Reading a nanobody interface, mutant by mutant

The starting design is a nanobody that lies against a helix and a strand of a bacterial DUF5659 domain-containing protein. The structures and effects described here are computed predictions, judged at the interface, and none is a measurement.

Target: MDKMVLDDASVVAFLSLKKLKITPQLKPDGKVNFLVEGDNITEALQELYGNVSVGALDYIKAFKGFRSSIFAMKRERDDK

Starting nanobody: QVQLQESGGGLVQAGGSLRLSCAASGNIGNITSVGWYRQAPGKERELVASITKSGRTNYADSVKGRFTISRDNAKNTVYLQMNSLKPEDTAVYYCAALVLVVLEDDLTRVKVYFYWGQGTQVTVSS

The two are predicted to dock like this:
């Protein structure tokens, strides 16, 4: 299966650096989870939890990008 | 809760072979991937090889063609066959299991857990 839903923004920020597609989803209870799509998701998770090295600034930028996406989603909900 | 036990490490001359074993016990049904890692003194731990539940394998460039990862589901054991060993392969080798647990009725939503073994020393003399 080449997709799964994860609820940890820090994990999916790493996955986005692995050319995996991440789609934030706003749930009815106001919480956000993340649809992850692509090849080799399991292998990317193996690397992450095995503490692979990553560029610190690259990771920070990815994580901040998800925070911006979450703000945009909540703004859209608040317009209704 | 998954327990992992490595075995098969030891001292070997360059050019020799070793086979490492990673035996899994506990709640093993949700193990999605097992990786072998190594850490030499003063160096960062690195992923050497991994195998998924579906049988897909990946290798670090430094070991391709020399190391082979495999799985015996009947024994709940993952192996790392290490051939043509070099002094540079000297390290503590660890196995680690990735566990994905499906949550609630949403079949795609998962929690991720990761478990390490204790490690086994491999020393390759020149």
């Amino acid at each position: 299966m080449d997709k799964m839903v994860l609820d940890d923004a820090s994990v999916v920020a790493f996955l986005s650096l692995k050319k995996l597609k991440i789609t934030p989803q706003l749930k009815p209870d106001g919480k956000v989870n993340f649809l992850v799509e692509g090849d080799n998701i399991t292998e990317a998770l193996q690397e992450l939890y095995g503490n692979v090295s990553v560029g610190a600034l690259d990771y920070i930028k990815a994580f901040k990008g998800f925070r911006s996406s979450i703000f945009a989603m909540k703004r859209e909900r608040d317009d209704k | 809760q998954v327990q992992l036990q490595e075995s098969g490490g030891g001292l070997v001359q360059a050019g020799g072979s070793l086979r490492l074993s990673c035996a899994a016990s506990g709640n093993i049904g949700n193990i999605t991937s097992v990786g072998w890692y190594r850490q030499a003194p003063g160096k960062e731990r690195e992923l050497v090889a991994s195998i998924t539940k579906s049988g897909r394998t990946n290798y670090a460039d430094s070991v391709k063609g020399r190391f082979t990862i495999s799985r015996d589901n009947a024994k709940n054991t993952v192996y790392l066959q290490m051939n043509s060993l070099k002094p540079e392969d000297t390290a503590v080798y660890y196995c680690a299991a990735l566990v994905l647990v499906v949550l609630e009725d949403d079949l795609t939503r998962v929690k991720v857990y990761f478990y390490w073994g204790q490690g086994t020393q491999v020393t390759v003399s020149s």

Numbering runs sequentially along each chain, without an antibody scheme. The nanobody's CDR3 pairs backbone to backbone with the target's strand at Val5, while all three CDRs and part of the framework cover the target's helix from Thr42 to Gly50. Every mutation is in the nanobody, and each mutant is made from and compared with the best design so far, the incumbent.

1. What do R109H and V112P do in CDR3? Result: predicted binding is stronger, and this mutant becomes the incumbent. Arg109 forms a salt bridge with the target's Asp7 but sits near its positively charged Lys27. His109 hydrogen-bonds to Asp7, probably with less repulsion. Pro112 keeps valine's contact with the target's Tyr49 and adds Leu6. Either mutation could be responsible.

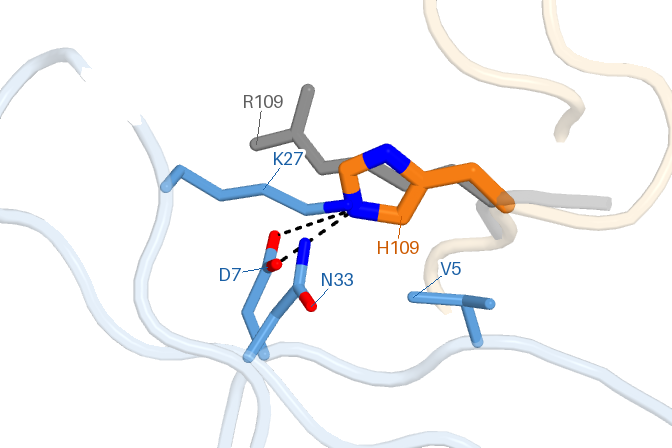
R109H beside target Val5, Asp7, Lys27 and Asn33, with the old side chain gray, the new one orange and the target's residues blue. The close-ups each come from a single predicted structure, whose polar contacts are dashed; the text counts only contacts that most of the models share.

2. How does G35A in CDR1 fare with L98I in CDR3? Result: predicted affinity falls. Position 35 only grazes the target's Gln46 either way. Ile98, branched nearer its backbone than leucine, trades the target's Thr42 for Gln46. Nanobody Pro112 and Phe114 also lose contacts, suggesting disturbed packing nearby.

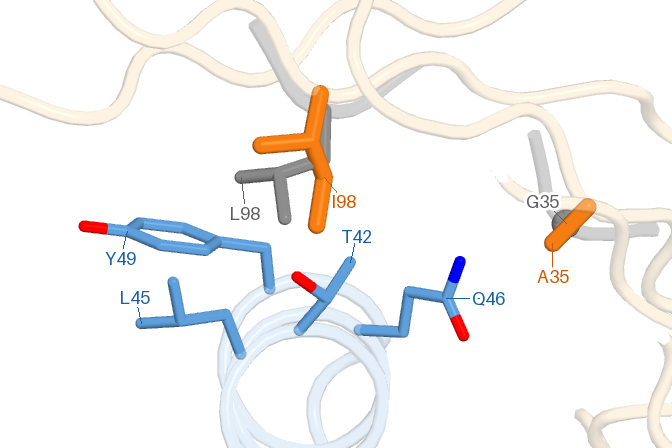
L98I and G35A with target Thr42, Leu45, Gln46 and Tyr49.

3. What about G35S in CDR1, with P112I and F114Q in CDR3? Result: the modelled interface deteriorates. Ile112 adds the target's Leu45, but polar Gln114 gives up most of phenylalanine's cover of the helix, and Ser35 only brushes target Tyr49. The nanobody shifts, and its Tyr37 stops hydrogen-bonding to the target's Gln46.

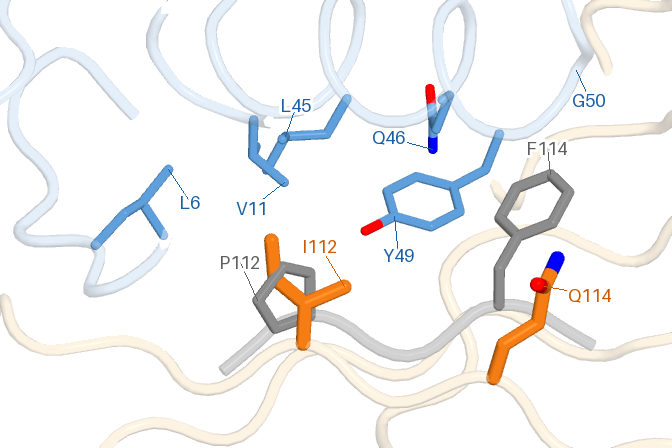
P112I and F114Q with target Leu6, Leu45, Gln46, Tyr49 and Gly50.

4. What happens with L100F and H109I in CDR3? Result: predicted binding is much weaker. Phe100 reaches the target's Leu45 as well as Met4, but nonpolar Ile109 cannot hydrogen-bond to target Asp7. Nanobody Pro112 also leaves the target's Leu6 and Tyr49. These losses seem to outweigh a new salt bridge from nanobody Lys111 to Asp7.

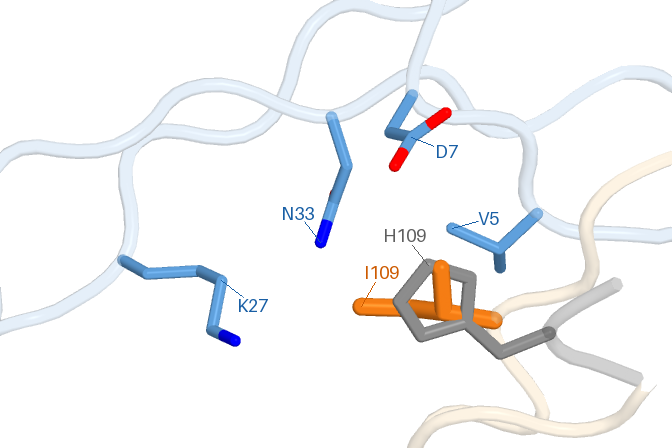
H109I with target Val5, Asp7, Lys27 and Asn33.

5. And E104D with F114M, also in CDR3? Result: the pair is predicted to improve binding and is carried forward. Position 104 has no lasting target contact in either form. Met114 keeps the target's Gln46 and Tyr49 but lets go of Gly50. A flexible hydrophobic chain may fit better than a ring, though the contacts show no obvious gain.

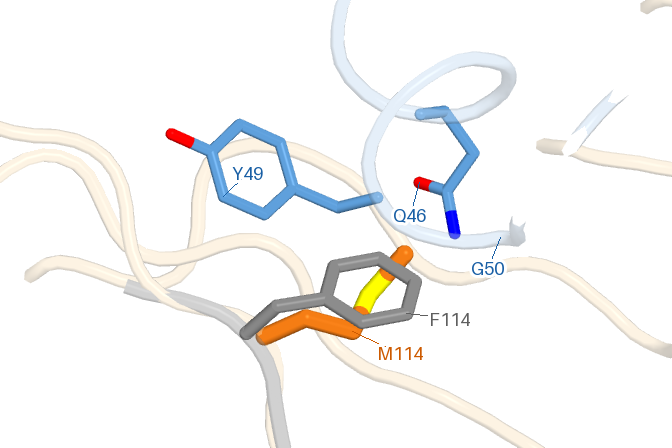
F114M with target Gln46, Tyr49 and Gly50.

6. How do L103R and H109Y affect CDR3? Result: predicted affinity drops sharply. Arg103 loses leucine's glancing contact with the target's Asp7, while Tyr109 keeps histidine's packing and hydrogen bond. Nanobody Thr108 slips off the target's Lys3, hinting that the loop is displaced, but the contacts hardly explain so large a fall.

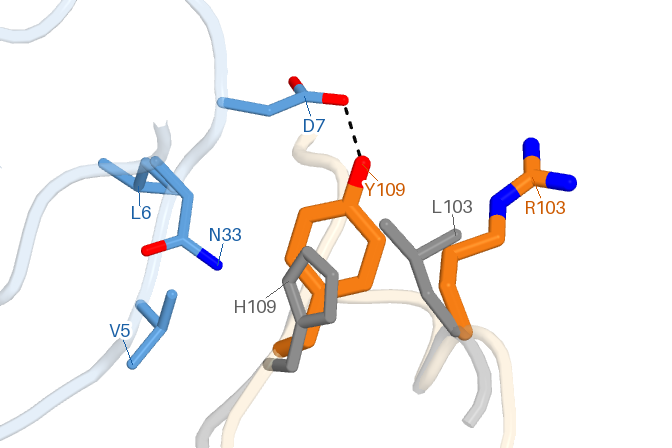
H109Y and L103R with target Val5, Leu6, Asp7 and Asn33.

7. What follows from V34P in CDR1 and S50Y in CDR2? Result: this mutant is less likely to bind, by the model. Tyr50 packs against the target's Glu43 and Gln46, which serine scarcely reaches, while Pro34 loses valine's faint contact. Nanobody Leu100 and Met114 lose packing too. Either the added bulk or proline's restricted backbone could be the cause.

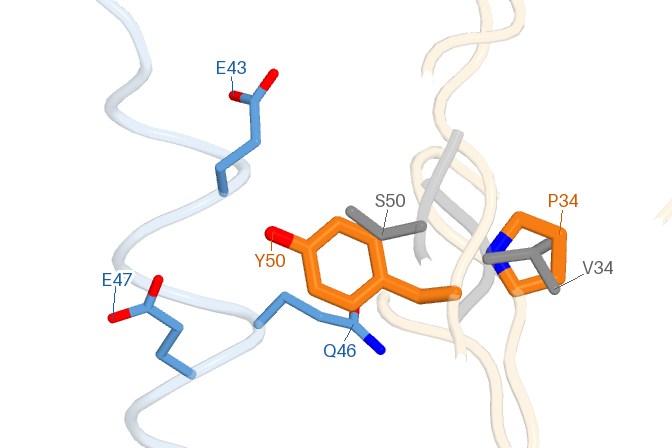
S50Y and V34P with target Glu43, Gln46 and Glu47.

8. What of T52I in CDR2, with L98R and L103M in CDR3? Result: the modelled interface deteriorates severely, leaving no reliable placement for the nanobody. In the incumbent, Thr52 rests on the target's Thr42 and Glu43, and Leu98 on its Leu45 and Gln46. Forcing a charge against Leu45 is a plausible cause, though untested alone.

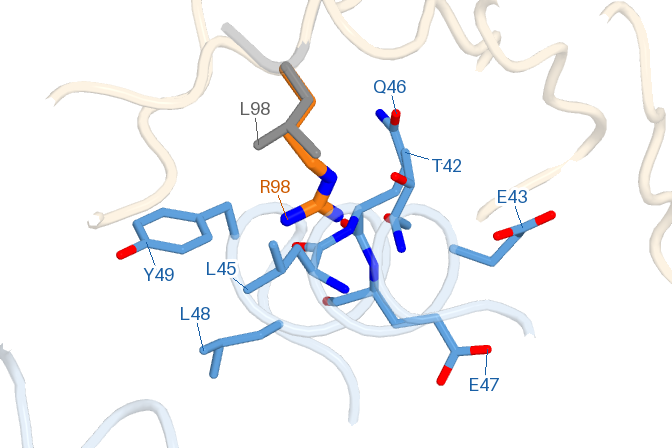
L98R laid onto the incumbent's pose, with target Thr42, Leu45, Gln46 and Tyr49.

9. How does R56Y in CDR2 combine with A96V in CDR3? Result: together they are predicted to impair binding greatly. Tyr56 touches the target's Glu43 but, being uncharged, loses arginine's salt bridges to it and to Asp2. Val96 loses alanine's backbone hydrogen bond to target Gln46. Both losses may matter.

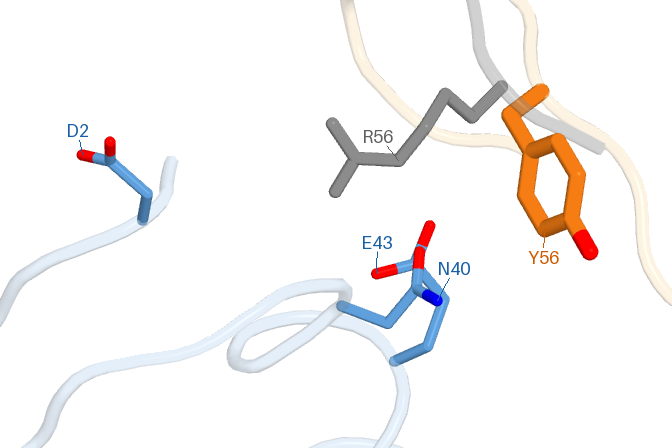
R56Y with target Asp2, Asn40 and Glu43.

10. What do G29S and T32D in CDR1 do alongside H109Y in CDR3? Result: predicted binding is far weaker. Position 29 stays off the target, and Asp32 adds a hydrogen bond to target Thr42. Tyr109 again keeps histidine's contacts, while nanobody Thr108 and Leu100 leave the target's Lys3 and Met4. The echo of mutant 6 suggests tyrosine fits poorly here.

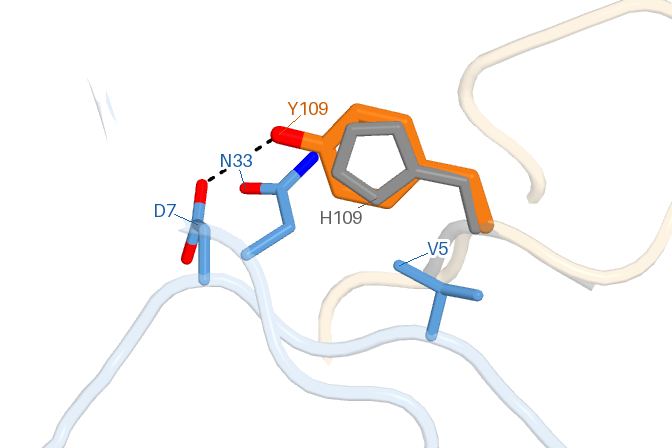
H109Y with target Val5, Asp7 and Asn33.

11. Now take R56Q in CDR2, with L103H and H109L in CDR3: what changes? Result: predicted affinity falls steeply. Gln56 hydrogen-bonds to the target's Asn40 but forfeits the salt bridges, and His103 makes no lasting contact. Leu109 packs along the target's strand without bonding to Asp7. Nonpolar contact appears not to make up for the polar partners lost.

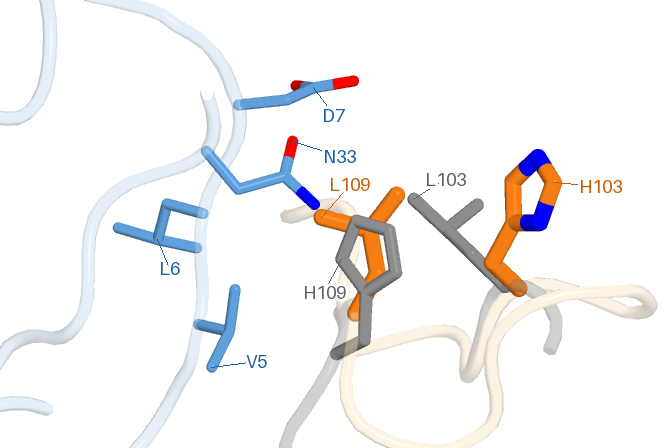
H109L and L103H with target Val5, Leu6, Asp7 and Asn33.

12. What comes of N30S and S33L in CDR1, with T108L in CDR3? Result: the modelled interface improves, giving a new incumbent. Leu33 exchanges serine's hydrogen bond to the target's Gln46 for packing across Thr42, Glu43 and Gln46, and framework Leu47 now meets Gln46 too. Leu108 keeps threonine's contacts with target Lys3 and Val5, and position 30 stays clear. Broader cover of the helix is a likely, but not isolated, explanation.

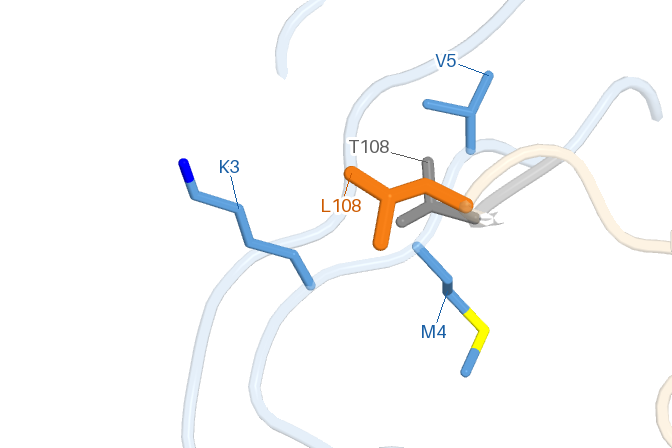
T108L with target Lys3, Met4 and Val5.

13. What do L33T, S50N and L108W, one in each CDR, bring? Result: predicted binding weakens. Thr33 and Asn50 hydrogen-bond to the target's Thr42 and Gln46 respectively, and Trp108 adds target Met4. However, position 33 leaves target Glu43 and framework Leu47 leaves Gln46. This stretch may favor nonpolar cover over additional hydrogen bonds.

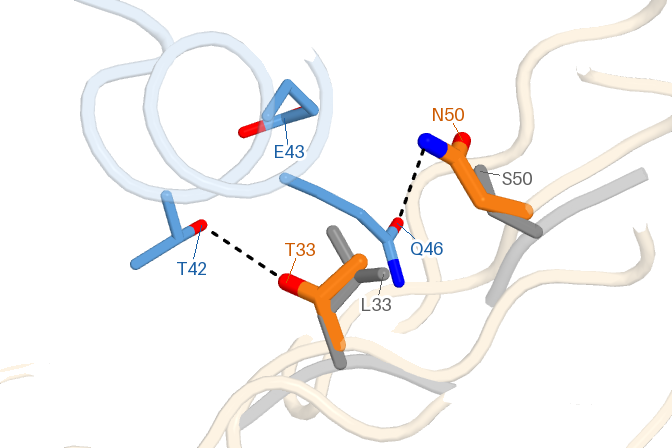
L33T and S50N with target Thr42, Glu43 and Gln46.

14. How does CDR3 respond to L98F, P112L and M114H? Result: the mutant is far less likely to bind, by the model, and no dependable pose emerges. The original side chains together cover the target's Leu6, Thr42, Leu45, Gln46 and Tyr49. Added bulk and a polar histidine may disrupt that close fit.

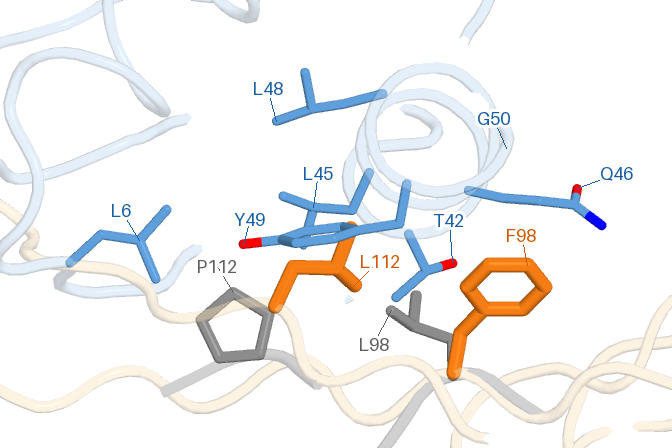
P112L and L98F laid onto the incumbent's pose, with target Leu6, Thr42, Leu45 and Tyr49.

15. What about L33F in CDR1, with L108M and M114P in CDR3? Result: predicted binding is much weaker, and the nanobody's position becomes uncertain. Phe33 may crowd the target's helix where leucine fits, and Pro114 probably lacks methionine's reach to target Gln46 and Tyr49. The milder change at 108, beside target Lys3, cannot be judged separately.

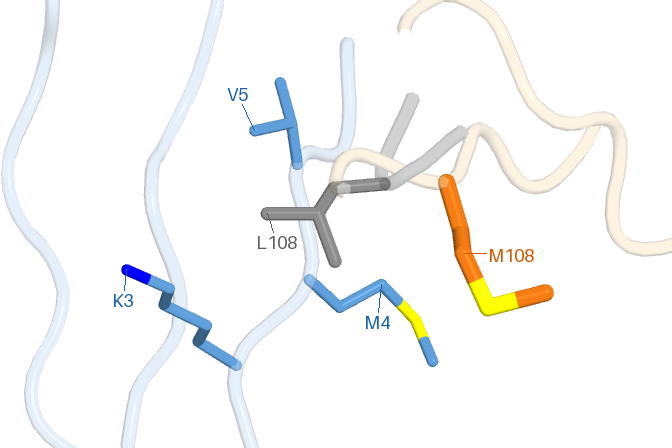
L108M with target Lys3, Met4 and Val5.

16. What is the effect of T32D in CDR1 and V101T in CDR3? Result: predicted affinity is essentially unchanged, and the incumbent stays. Asp32 loosens threonine's contact with the target's Thr42, and position 101 remains off the interface. This tolerance, albeit on a later incumbent, points further toward Tyr109 as the trouble in mutant 10.

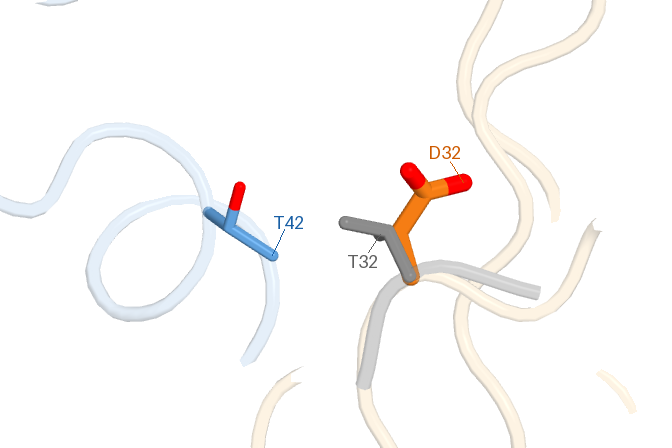
T32D with target Thr42.

17. How do R56Q in CDR2 and D106F in CDR3 fare? Result: they are predicted to impair binding. Gln56 loses arginine's hydrogen bond to the target's Asn40 and its salt bridge with Glu43. Phe106 loses only a faint touch on target Val5, so the missing arginine is the likelier cause.

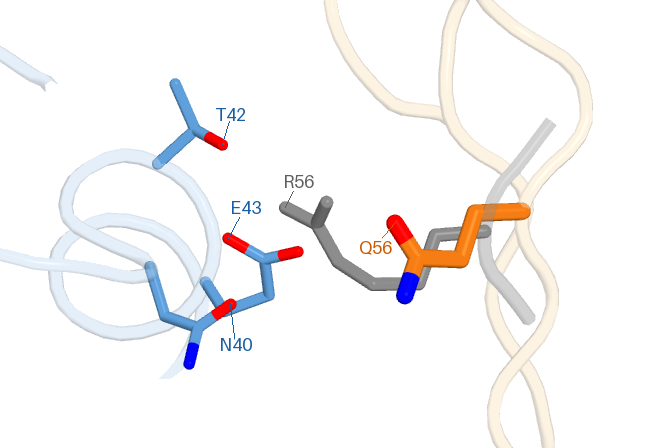
R56Q with target Asn40, Thr42 and Glu43.

18. What happens with S50N in CDR2 and P112Y in CDR3? Result: the modelled interface deteriorates badly, with no trustworthy pose. Pro112 nestles among the target's Leu6, Leu45 and Tyr49, where tyrosine is probably too large. Asn50, near target Gln46, still allows a pose in mutant 13, making it the lesser suspect.

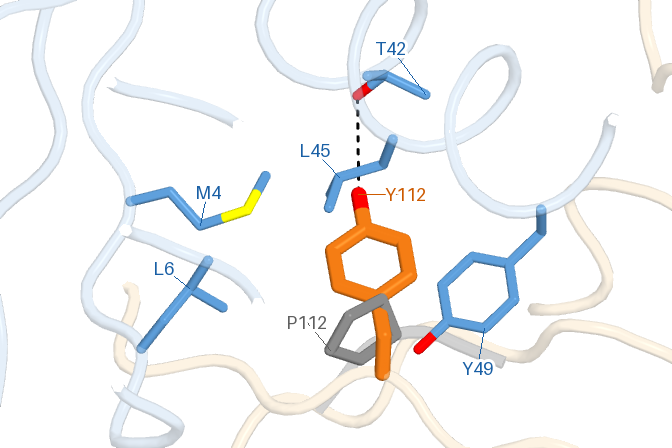
P112Y with target Met4, Leu6, Thr42, Leu45 and Tyr49.

The best design is mutant 12, which carries R109H, V112P, E104D, F114M, N30S, S33L and T108L. Its predicted binding is far stronger than the starting design's, and its interface is modelled with confidence.

Final nanobody: QVQLQESGGGLVQAGGSLRLSCAASGNIGSITLVGWYRQAPGKERELVASITKSGRTNYADSVKGRFTISRDNAKNTVYLQMNSLKPEDTAVYYCAALVLVVLDDDLLHVKPYMYWGQGTQVTVSS

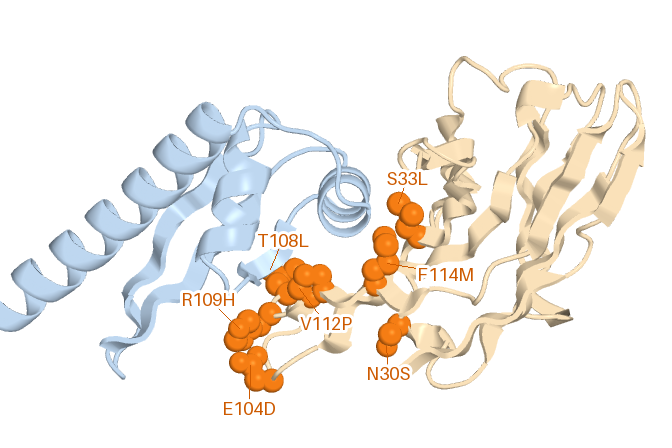
The final complex, with the target pale blue, the nanobody pale orange and side chains that differ from the start as orange spheres.

What does this target want? Along its strand, the predictions favor backbone pairing of nanobody positions 108 and 110 with target Val5, and histidine at 109 to hydrogen-bond with target Asp7. Over the target's helix and neighboring Leu6, they favor modestly sized hydrophobic side chains: leucine at 33 and 98, proline at 112 and methionine at 114. Nanobody Arg56 supplies a positive charge for target Glu43, and Tyr37 hydrogen-bonds to the backbone of target Gln46.

The predictions argue against removing the charge at 56, putting tyrosine or aliphatic residues at 109, enlarging 112, or introducing rings at 33 or 98, charge at 98 or polar residues at 114. Since all these mutations come in combinations, each preference is an inference from the overall pattern.